Redesigning a Minibinder against a MerR-Type Domain-Containing Protein

Target, an HTH merR-type domain-containing protein from the Terrabacteria group: MIIGEFSRLTGISAYTLRYYEKKGLLHVERDGAGRRDYREADVEWVKFIKRLKDTGMLLRDIRHYSDLRYQGDKTMEERMELLVRHRRTVVEEQRKWAEYLENLDDKIEIYRERIDGGRG

Starting design, a 71-residue minibinder: GKKKSLKELAKEALEALEKNGDIARFEEYLEEIARNHGGSEEAEKIHFALMDKQLEKMAEIQEERKKLFSQ

All structures here are predicted, and every verdict on binding is computed from them, not measured.

Trial 1. Two mutations were made in the binder's second helix: Glu27 to Leu, which swaps an acid for a nonpolar side chain, and Ile33 to Ala, which trims a bulky one. The pair was predicted to bind worse than the starting design, which stayed as the template. Neither protein settled into a trustworthy pose on the target, so no contact can account for the drop.

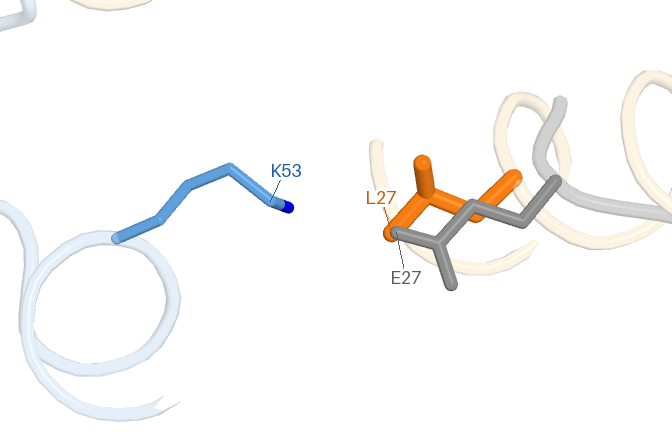
Close-up of Glu27 to Leu beside target residue Lys53, with the old side chain in gray, the new one in orange and the target's residue in blue. These views use one predicted model apiece and draw its polar contacts as dashes; the description keeps to bonds found in a majority of the models.

Trial 2. Four mutations came together: Ala34 to Ser in the second helix, and Met51 to Pro, Leu55 to Phe and Phe69 to Ile in the third. The set was predicted to diminish binding, and the template was kept. Proline tends to disrupt the middle of a helix, which may have contributed, but the other three changes cannot be separated from it. Again there was no reliable pose before or after.

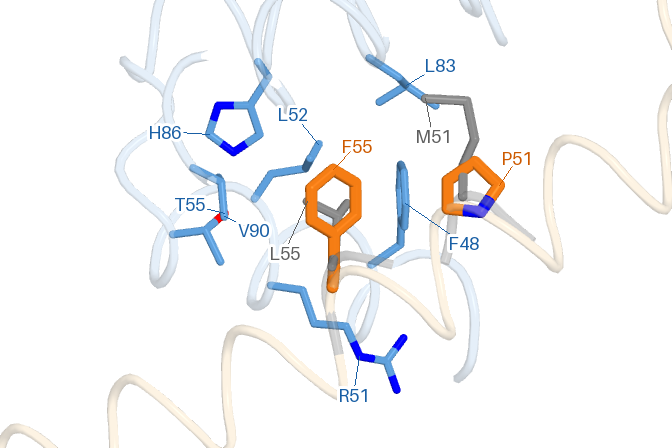
Close-up of Leu55 to Phe and Met51 to Pro, with the old binder laid onto the new pose and target residues including Phe48, Leu52, Leu83 and His86.

Trial 3. Two third-helix residues changed: Glu44 to His, removing a negative charge, and Phe69 to Glu, placing one where an aromatic ring had been. The modelled interface deteriorated, and neither mutation was carried forward. With the binder still not placed dependably, the contacts offer no explanation.

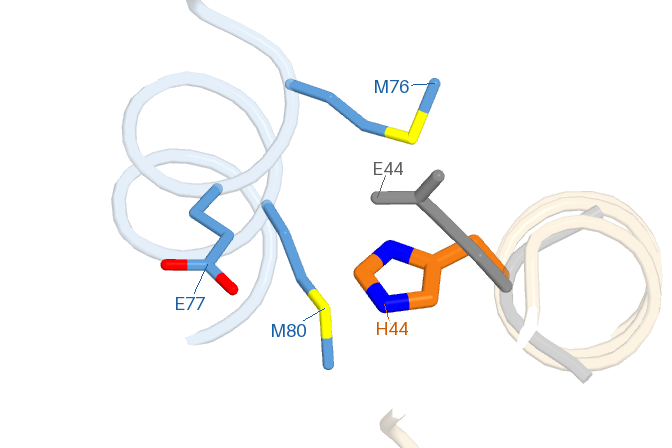
Close-up of Glu44 to His, with the old binder laid onto the new pose and target residues Met76, Glu77 and Met80.

Trial 4. Ala34 to Gln enlarged a small side chain in the second helix, while Met51 to Lys put a positive charge in the third. This pair too was predicted to bind worse, so the starting design remained the template. The pose was as uncertain as before, and the cause stays open.

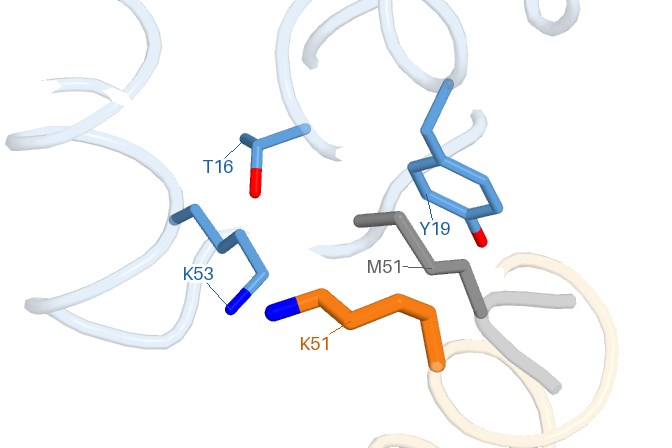
Close-up of Met51 to Lys with target residues Thr16, Tyr19 and Lys53.

Trial 5. A single mutation, Leu55 to Glu, exchanged a nonpolar side chain for an acidic one midway along the third helix. It was predicted to boost binding by a large margin and became the new template. The model now had a dependable pose, in which Glu55 rested against the target's Leu58 and Leu59 and its side chain hydrogen-bonded to the backbone of Leu59. Leucine's side chain cannot form such a bond, which probably explains part of the gain.

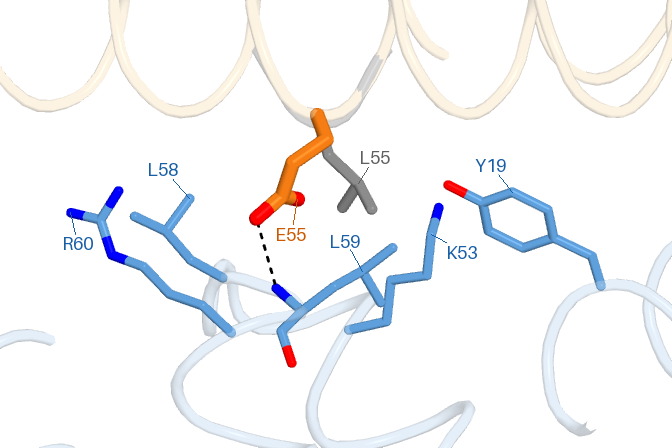
Close-up of Leu55 to Glu with target residues Tyr19, Lys53, Leu58, Leu59 and Arg60.

Trial 6. His47 to Phe and Lys67 to Val, both in the third helix, were introduced together. The modelled interface improved, and both mutations entered the template. Residue 47 touched the target's Tyr15 and Thr16 before and after; phenylalanine's less polar ring is plausibly the better neighbor for Tyr15. Residue 67 had no lasting target contact in either form. Binder Met51 lost its contact with Thr16, evidently a tolerable price.

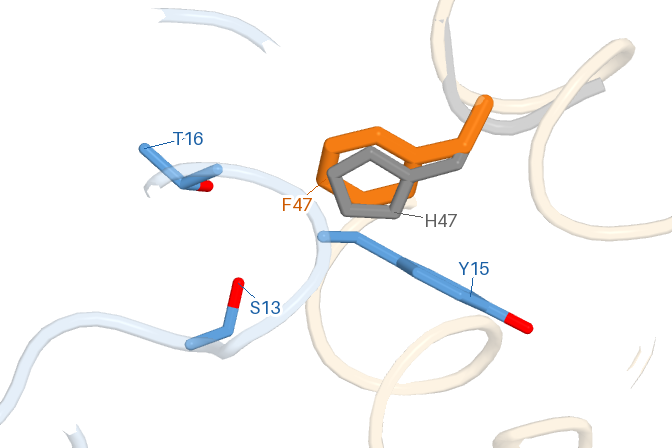
Close-up of His47 to Phe with target residues Ser13, Tyr15 and Thr16.

Trial 7. Further along the third helix, Met58 became Arg and Leu68 became Tyr. The double mutant was predicted to bind better, and it replaced the template. Met58 had made only marginal contact with the target's Gly56 and Leu58. Arg58 lay along Lys53 and hydrogen-bonded to the backbone of Lys53 and Met57. Its length and polarity probably made those bonds possible, apparently outweighing the closeness of two positive charges and the loss of backbone bonds from Glu55 to Arg60 and from Gln62 to Gly56. Residue 68 showed no lasting contact either way, so its share is unknown.

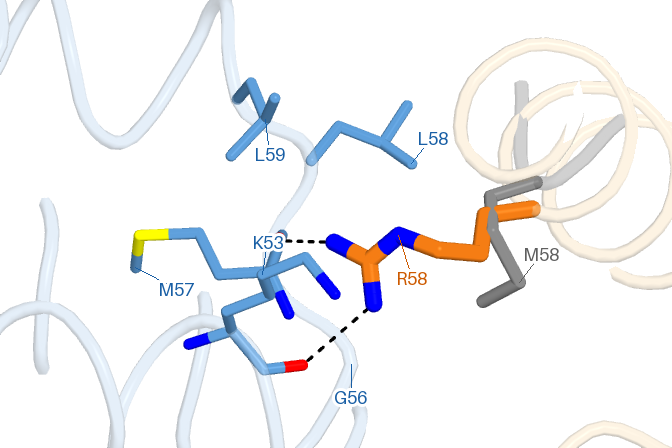
Close-up of Met58 to Arg with target residues Lys53, Gly56, Met57, Leu58 and Leu59.

Trial 8. Two acids in the third helix gave way to nonpolar residues: Glu44 to Ile and Asp52 to Met. The variant was predicted to bind far worse, and the template stood. In the template, Glu44 lay against the target's Tyr15 and formed a salt bridge with Arg18, while Asp52 hydrogen-bonded to Tyr19 and paired with Lys23. The variant had no dependable pose. Neither new side chain can replace those charge pairs, a likely reason for the collapse, though the trial does not show which loss mattered more.

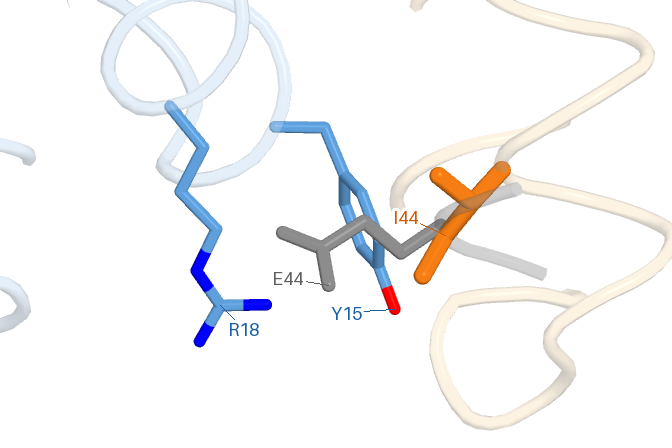
Close-up of Glu44 to Ile with target residues Tyr15 and Arg18.

Trial 9. Here Glu44 became Leu and Glu55 became Asp, the second change keeping the charge but shortening the side chain. The modelled interface deteriorated, and the template was retained. Leu44 still touched the target's Tyr15 and Arg18 but gave up the salt bridge with Arg18. Asp55 kept its hydrogen bond to the backbone of Leu59 yet no longer reached Leu58. The missing charge pair may weigh most, but the two effects cannot be divided.

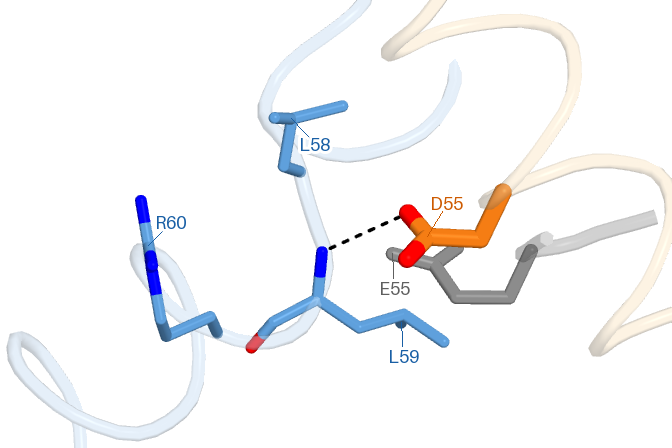
Close-up of Glu55 to Asp with target residues Leu58, Leu59 and Arg60.

Trial 10. His37 to Tyr, in the loop before the third helix, was paired with Phe48 to His inside that helix. Predicted binding was essentially unchanged, and the template was not replaced. Residue 37 bonded to the target's Tyr15 through its own backbone, and still did. Phe48 had covered Arg18, Tyr19 and Lys22; His48 lost Lys22 but gained a side-chain hydrogen bond to the backbone of Tyr15. That exchange may have balanced out.

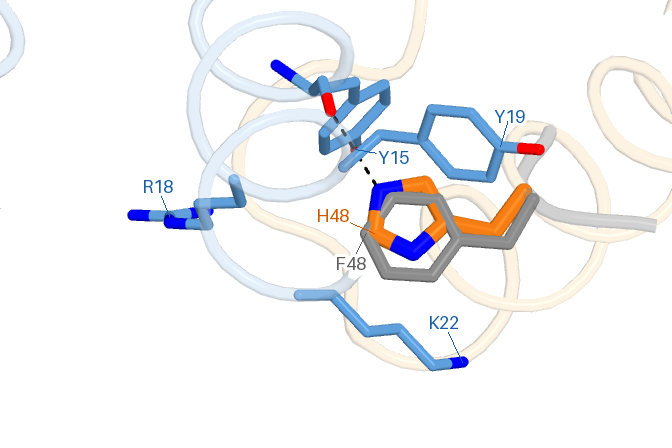
Close-up of Phe48 to His with target residues Tyr15, Arg18, Tyr19 and Lys22.

Trial 11. Four mutations were combined: Ala34 to Ile in the second helix, and Ala43 to Phe, Phe48 to Tyr and Glu55 to Asp in the third. Binding was predicted to be far worse, and none was kept. Ile34 and Phe43 both lay against the target's Tyr15, and Asp55 even gained a salt bridge with Lys53 and a hydrogen bond to Tyr19. Against this, Tyr48 no longer touched Arg18, and the loop's backbone bonds from His37 and Ser40 to Tyr15 disappeared. The added bulk near Tyr15 may have displaced the loop, though no single mutation can be blamed.

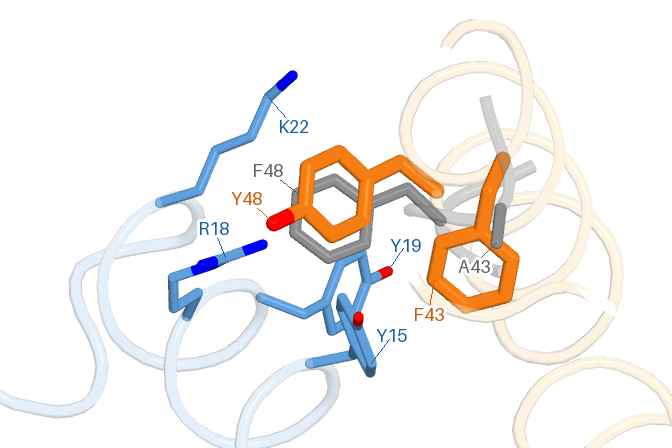
Close-up of Phe48 to Tyr and Ala43 to Phe with target residues Tyr15, Arg18, Tyr19 and Lys22.

Trial 12. This set comprised Ile33 to Leu in the second helix, His37 to Val in the loop, and Phe48 to Val and Glu55 to Tyr in the third helix. The modelled interface deteriorated severely, leaving the template in place. Val48 lost contact with the target's Arg18. Tyr55 spread over Tyr19, Lys53 and Leu59 but made no hydrogen bond to the backbone of Leu59. Val37 kept its backbone bond to Tyr15, whereas Gly39 and Ser40 lost theirs. Losing the acid at 55 is one plausible cause among several.

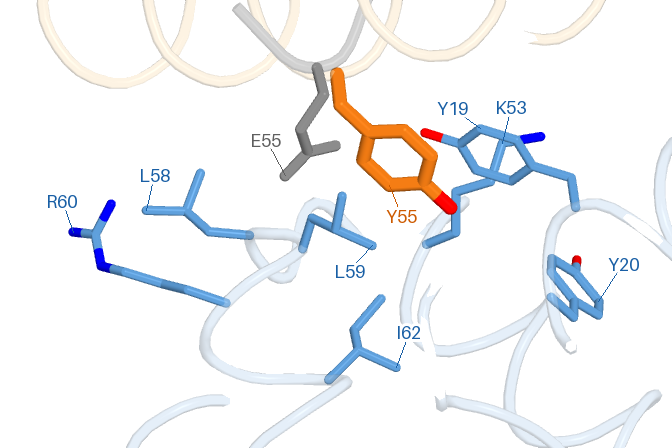
Close-up of Glu55 to Tyr with target residues including Tyr19, Lys53, Leu58, Leu59 and Arg60.

Trial 13. One mutation, Ser5 to Ala, removed a small polar group from the loop at the start of the binder. Predicted binding stayed about level, and the template was kept. Neither side chain had a lasting contact with the target, which fits the lack of effect.

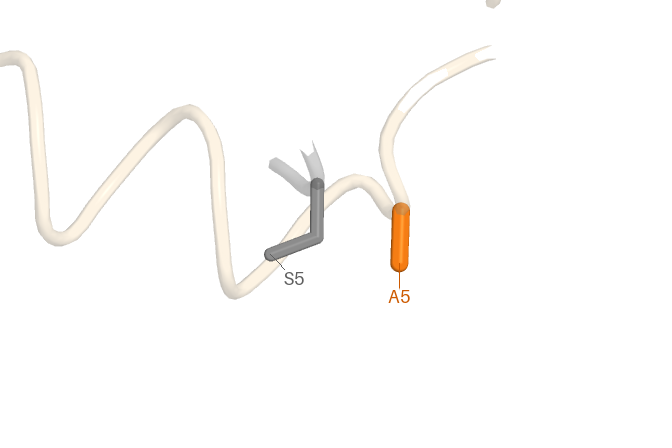
Close-up of Ser5 to Ala, with no target residue close enough to be drawn.

Trial 14. Ala34 to Gly, in the second helix, accompanied Arg58 to Gln in the third. The pair was predicted to diminish binding greatly, so the template did not change. Gly34 kept only a faint contact with the target's Tyr15. Gln58 bonded to Lys53 and touched Leu58, but Arg58's hydrogen bonds to the backbone of Lys53 and Met57 were gone. Glutamine is shorter, which may explain their loss. Glu55 gained a salt bridge with Lys53, while Glu27 lost its own.

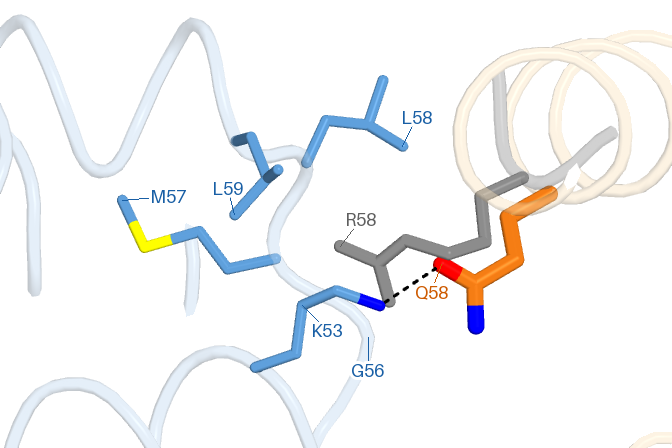
Close-up of Arg58 to Gln with target residues Lys53, Gly56, Met57, Leu58 and Leu59.

Trial 15. Both Glu44 and Glu55, on the third helix, became Lys, reversing two charges. The variant was predicted to bind far worse, and the template was retained. No dependable pose remained. Glu44 had paired with the target's Arg18, which a lysine would be expected to repel; Glu55 had bonded to the backbone of Leu59. How the damage divides between the two positions is unknown.

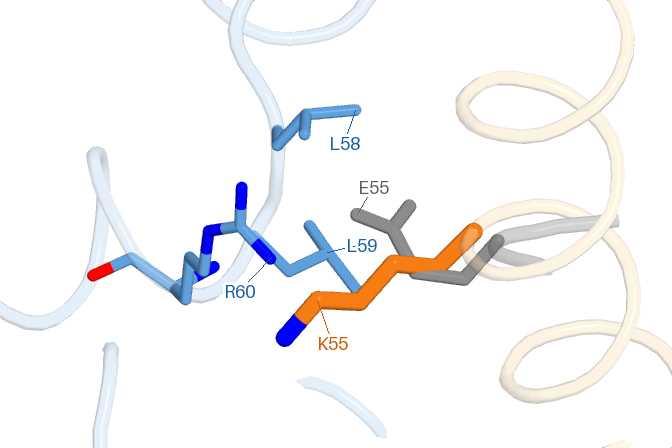
Close-up of Glu55 to Lys, with the variant laid onto the earlier design's pose and target residues Leu58, Leu59 and Arg60.

Trial 16. Neighboring aromatic residues in the third helix changed in opposite directions: Phe47 to the larger Trp and Phe48 to the much smaller Ala. The pair was predicted to bind worse and was set aside. Trp47 touched more of the target, reaching Tyr15, Thr16 and Tyr19, but Ala48 kept only Tyr19 and left Arg18 and Lys22 uncovered. Backbone bonds from Gly39 and Ser40 to Tyr15 were also lost. Alanine is probably too small for position 48, although Trp47 may have contributed.

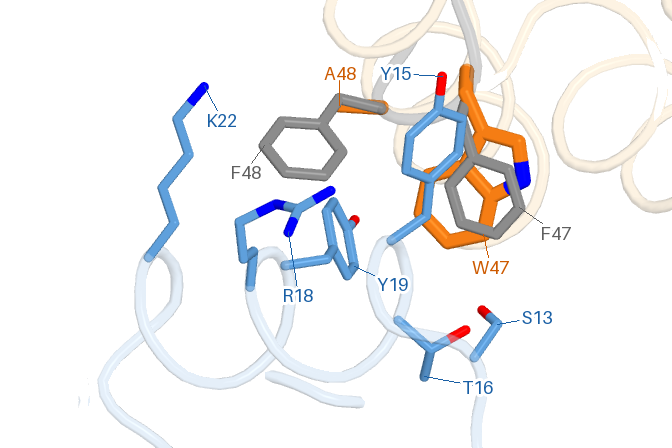
Close-up of Phe47 to Trp and Phe48 to Ala with target residues including Tyr15, Thr16, Arg18, Tyr19 and Lys22.

Trial 17. Ser40 to Phe placed a large ring in the loop, and Glu55 to Ile put a nonpolar side chain in the third helix. The modelled interface deteriorated drastically, and the template survived. Ser40 had bonded to the target's Tyr15 through its backbone, and Glu55 to the backbone of Leu59 through its side chain. The variant had no reliable pose. Isoleucine cannot supply that side-chain bond, a probable factor, but the effect of Phe40 is not isolated.

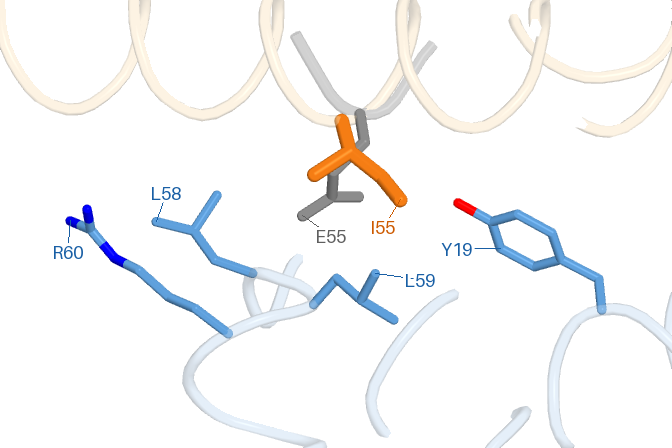
Close-up of Glu55 to Ile with target residues Tyr19, Leu58, Leu59 and Arg60.

Trial 18. Four mutations were spread along the binder: Glu12 to Gln in the first helix, Gly38 to Pro in the loop, and Ala59 to Val and Gln62 to Glu in the third helix. Together they were predicted to boost binding, and all four joined the template. Residues 59 and 62 touched the target's Leu58 before and after; valine's larger nonpolar side chain may suit it better. Residue 38 stayed at the edge of Tyr15, and residue 12 had no lasting contact. Elsewhere, Ala34 came to rest on Tyr15, and Arg65 formed a salt bridge with Glu92 instead of sitting near the like-charged Lys96. No mutation can claim the gain alone.

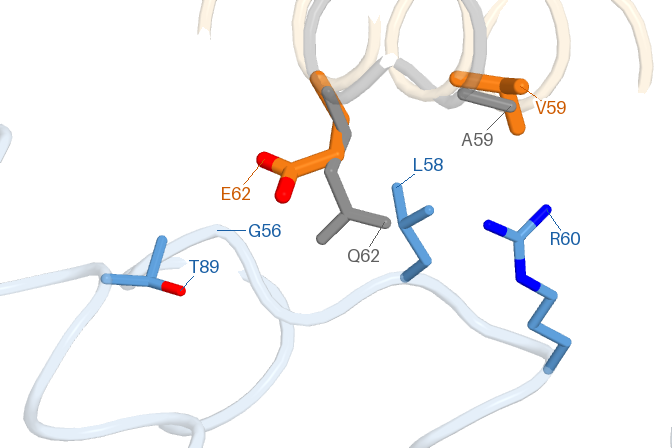
Close-up of Gln62 to Glu and Ala59 to Val with target residues Gly56, Leu58, Arg60 and Thr89.

The best design overall is the product of trial 18, predicted to bind far better than the starting design: GKKKSLKELAKQALEALEKNGDIARFEEYLEEIARNHPGSEEAEKIFFALMDKQEEKRVEIEEERKVYFSQ

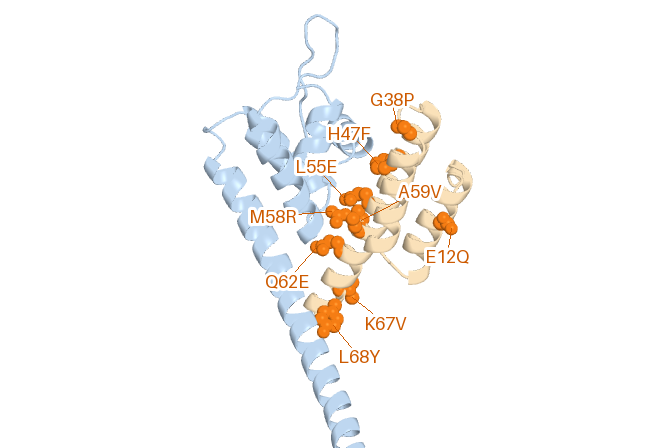
The whole final complex, with the target in pale blue, the binder in pale orange and the side chains that differ from the start as orange spheres.

What this target wants from a binder, as far as the predictions show, is a third helix that offers acids and aromatic rings in the right places. The clearest lesson is at binder position 55, where glutamate alone turned an unplaced design into a confidently modelled one. Aspartate, tyrosine, lysine and isoleucine there all appeared in losing combinations. The predictions also favor glutamate at 44, facing the target's Arg18, and aspartate at 52, facing Tyr19 and Lys23. Nonpolar replacements at both, and lysine at 44, came only in variants that fared worse.

Around the target's Tyr15, the predictions favor phenylalanine at 47 and small residues at 34 and 43, with the loop from 37 to 40 free to bond through its backbone. Bulk at 34, 43 or 40 is best treated with caution, since it appeared only in losing sets. Position 48 seems to want a broad ring over Arg18, Tyr19 and Lys22: histidine was tolerated, while alanine, valine and even tyrosine came in weaker combinations.

Farther along, a long, polar arginine at 58 is favored for reaching the target's backbone near Lys53 and Met57, despite the like charge nearby; glutamine appeared in a much weaker pair. Valine at 59 suits the nonpolar Leu58. Near the helix's end, the final model pairs Arg65 with Glu92 and sets Tyr68 against Lys96 and Glu99, contacts worth keeping though never tested alone. Above all, the predictions advise against trading the acids at 44, 52 and 55 for nonpolar side chains, or those at 44 and 55 for positive ones.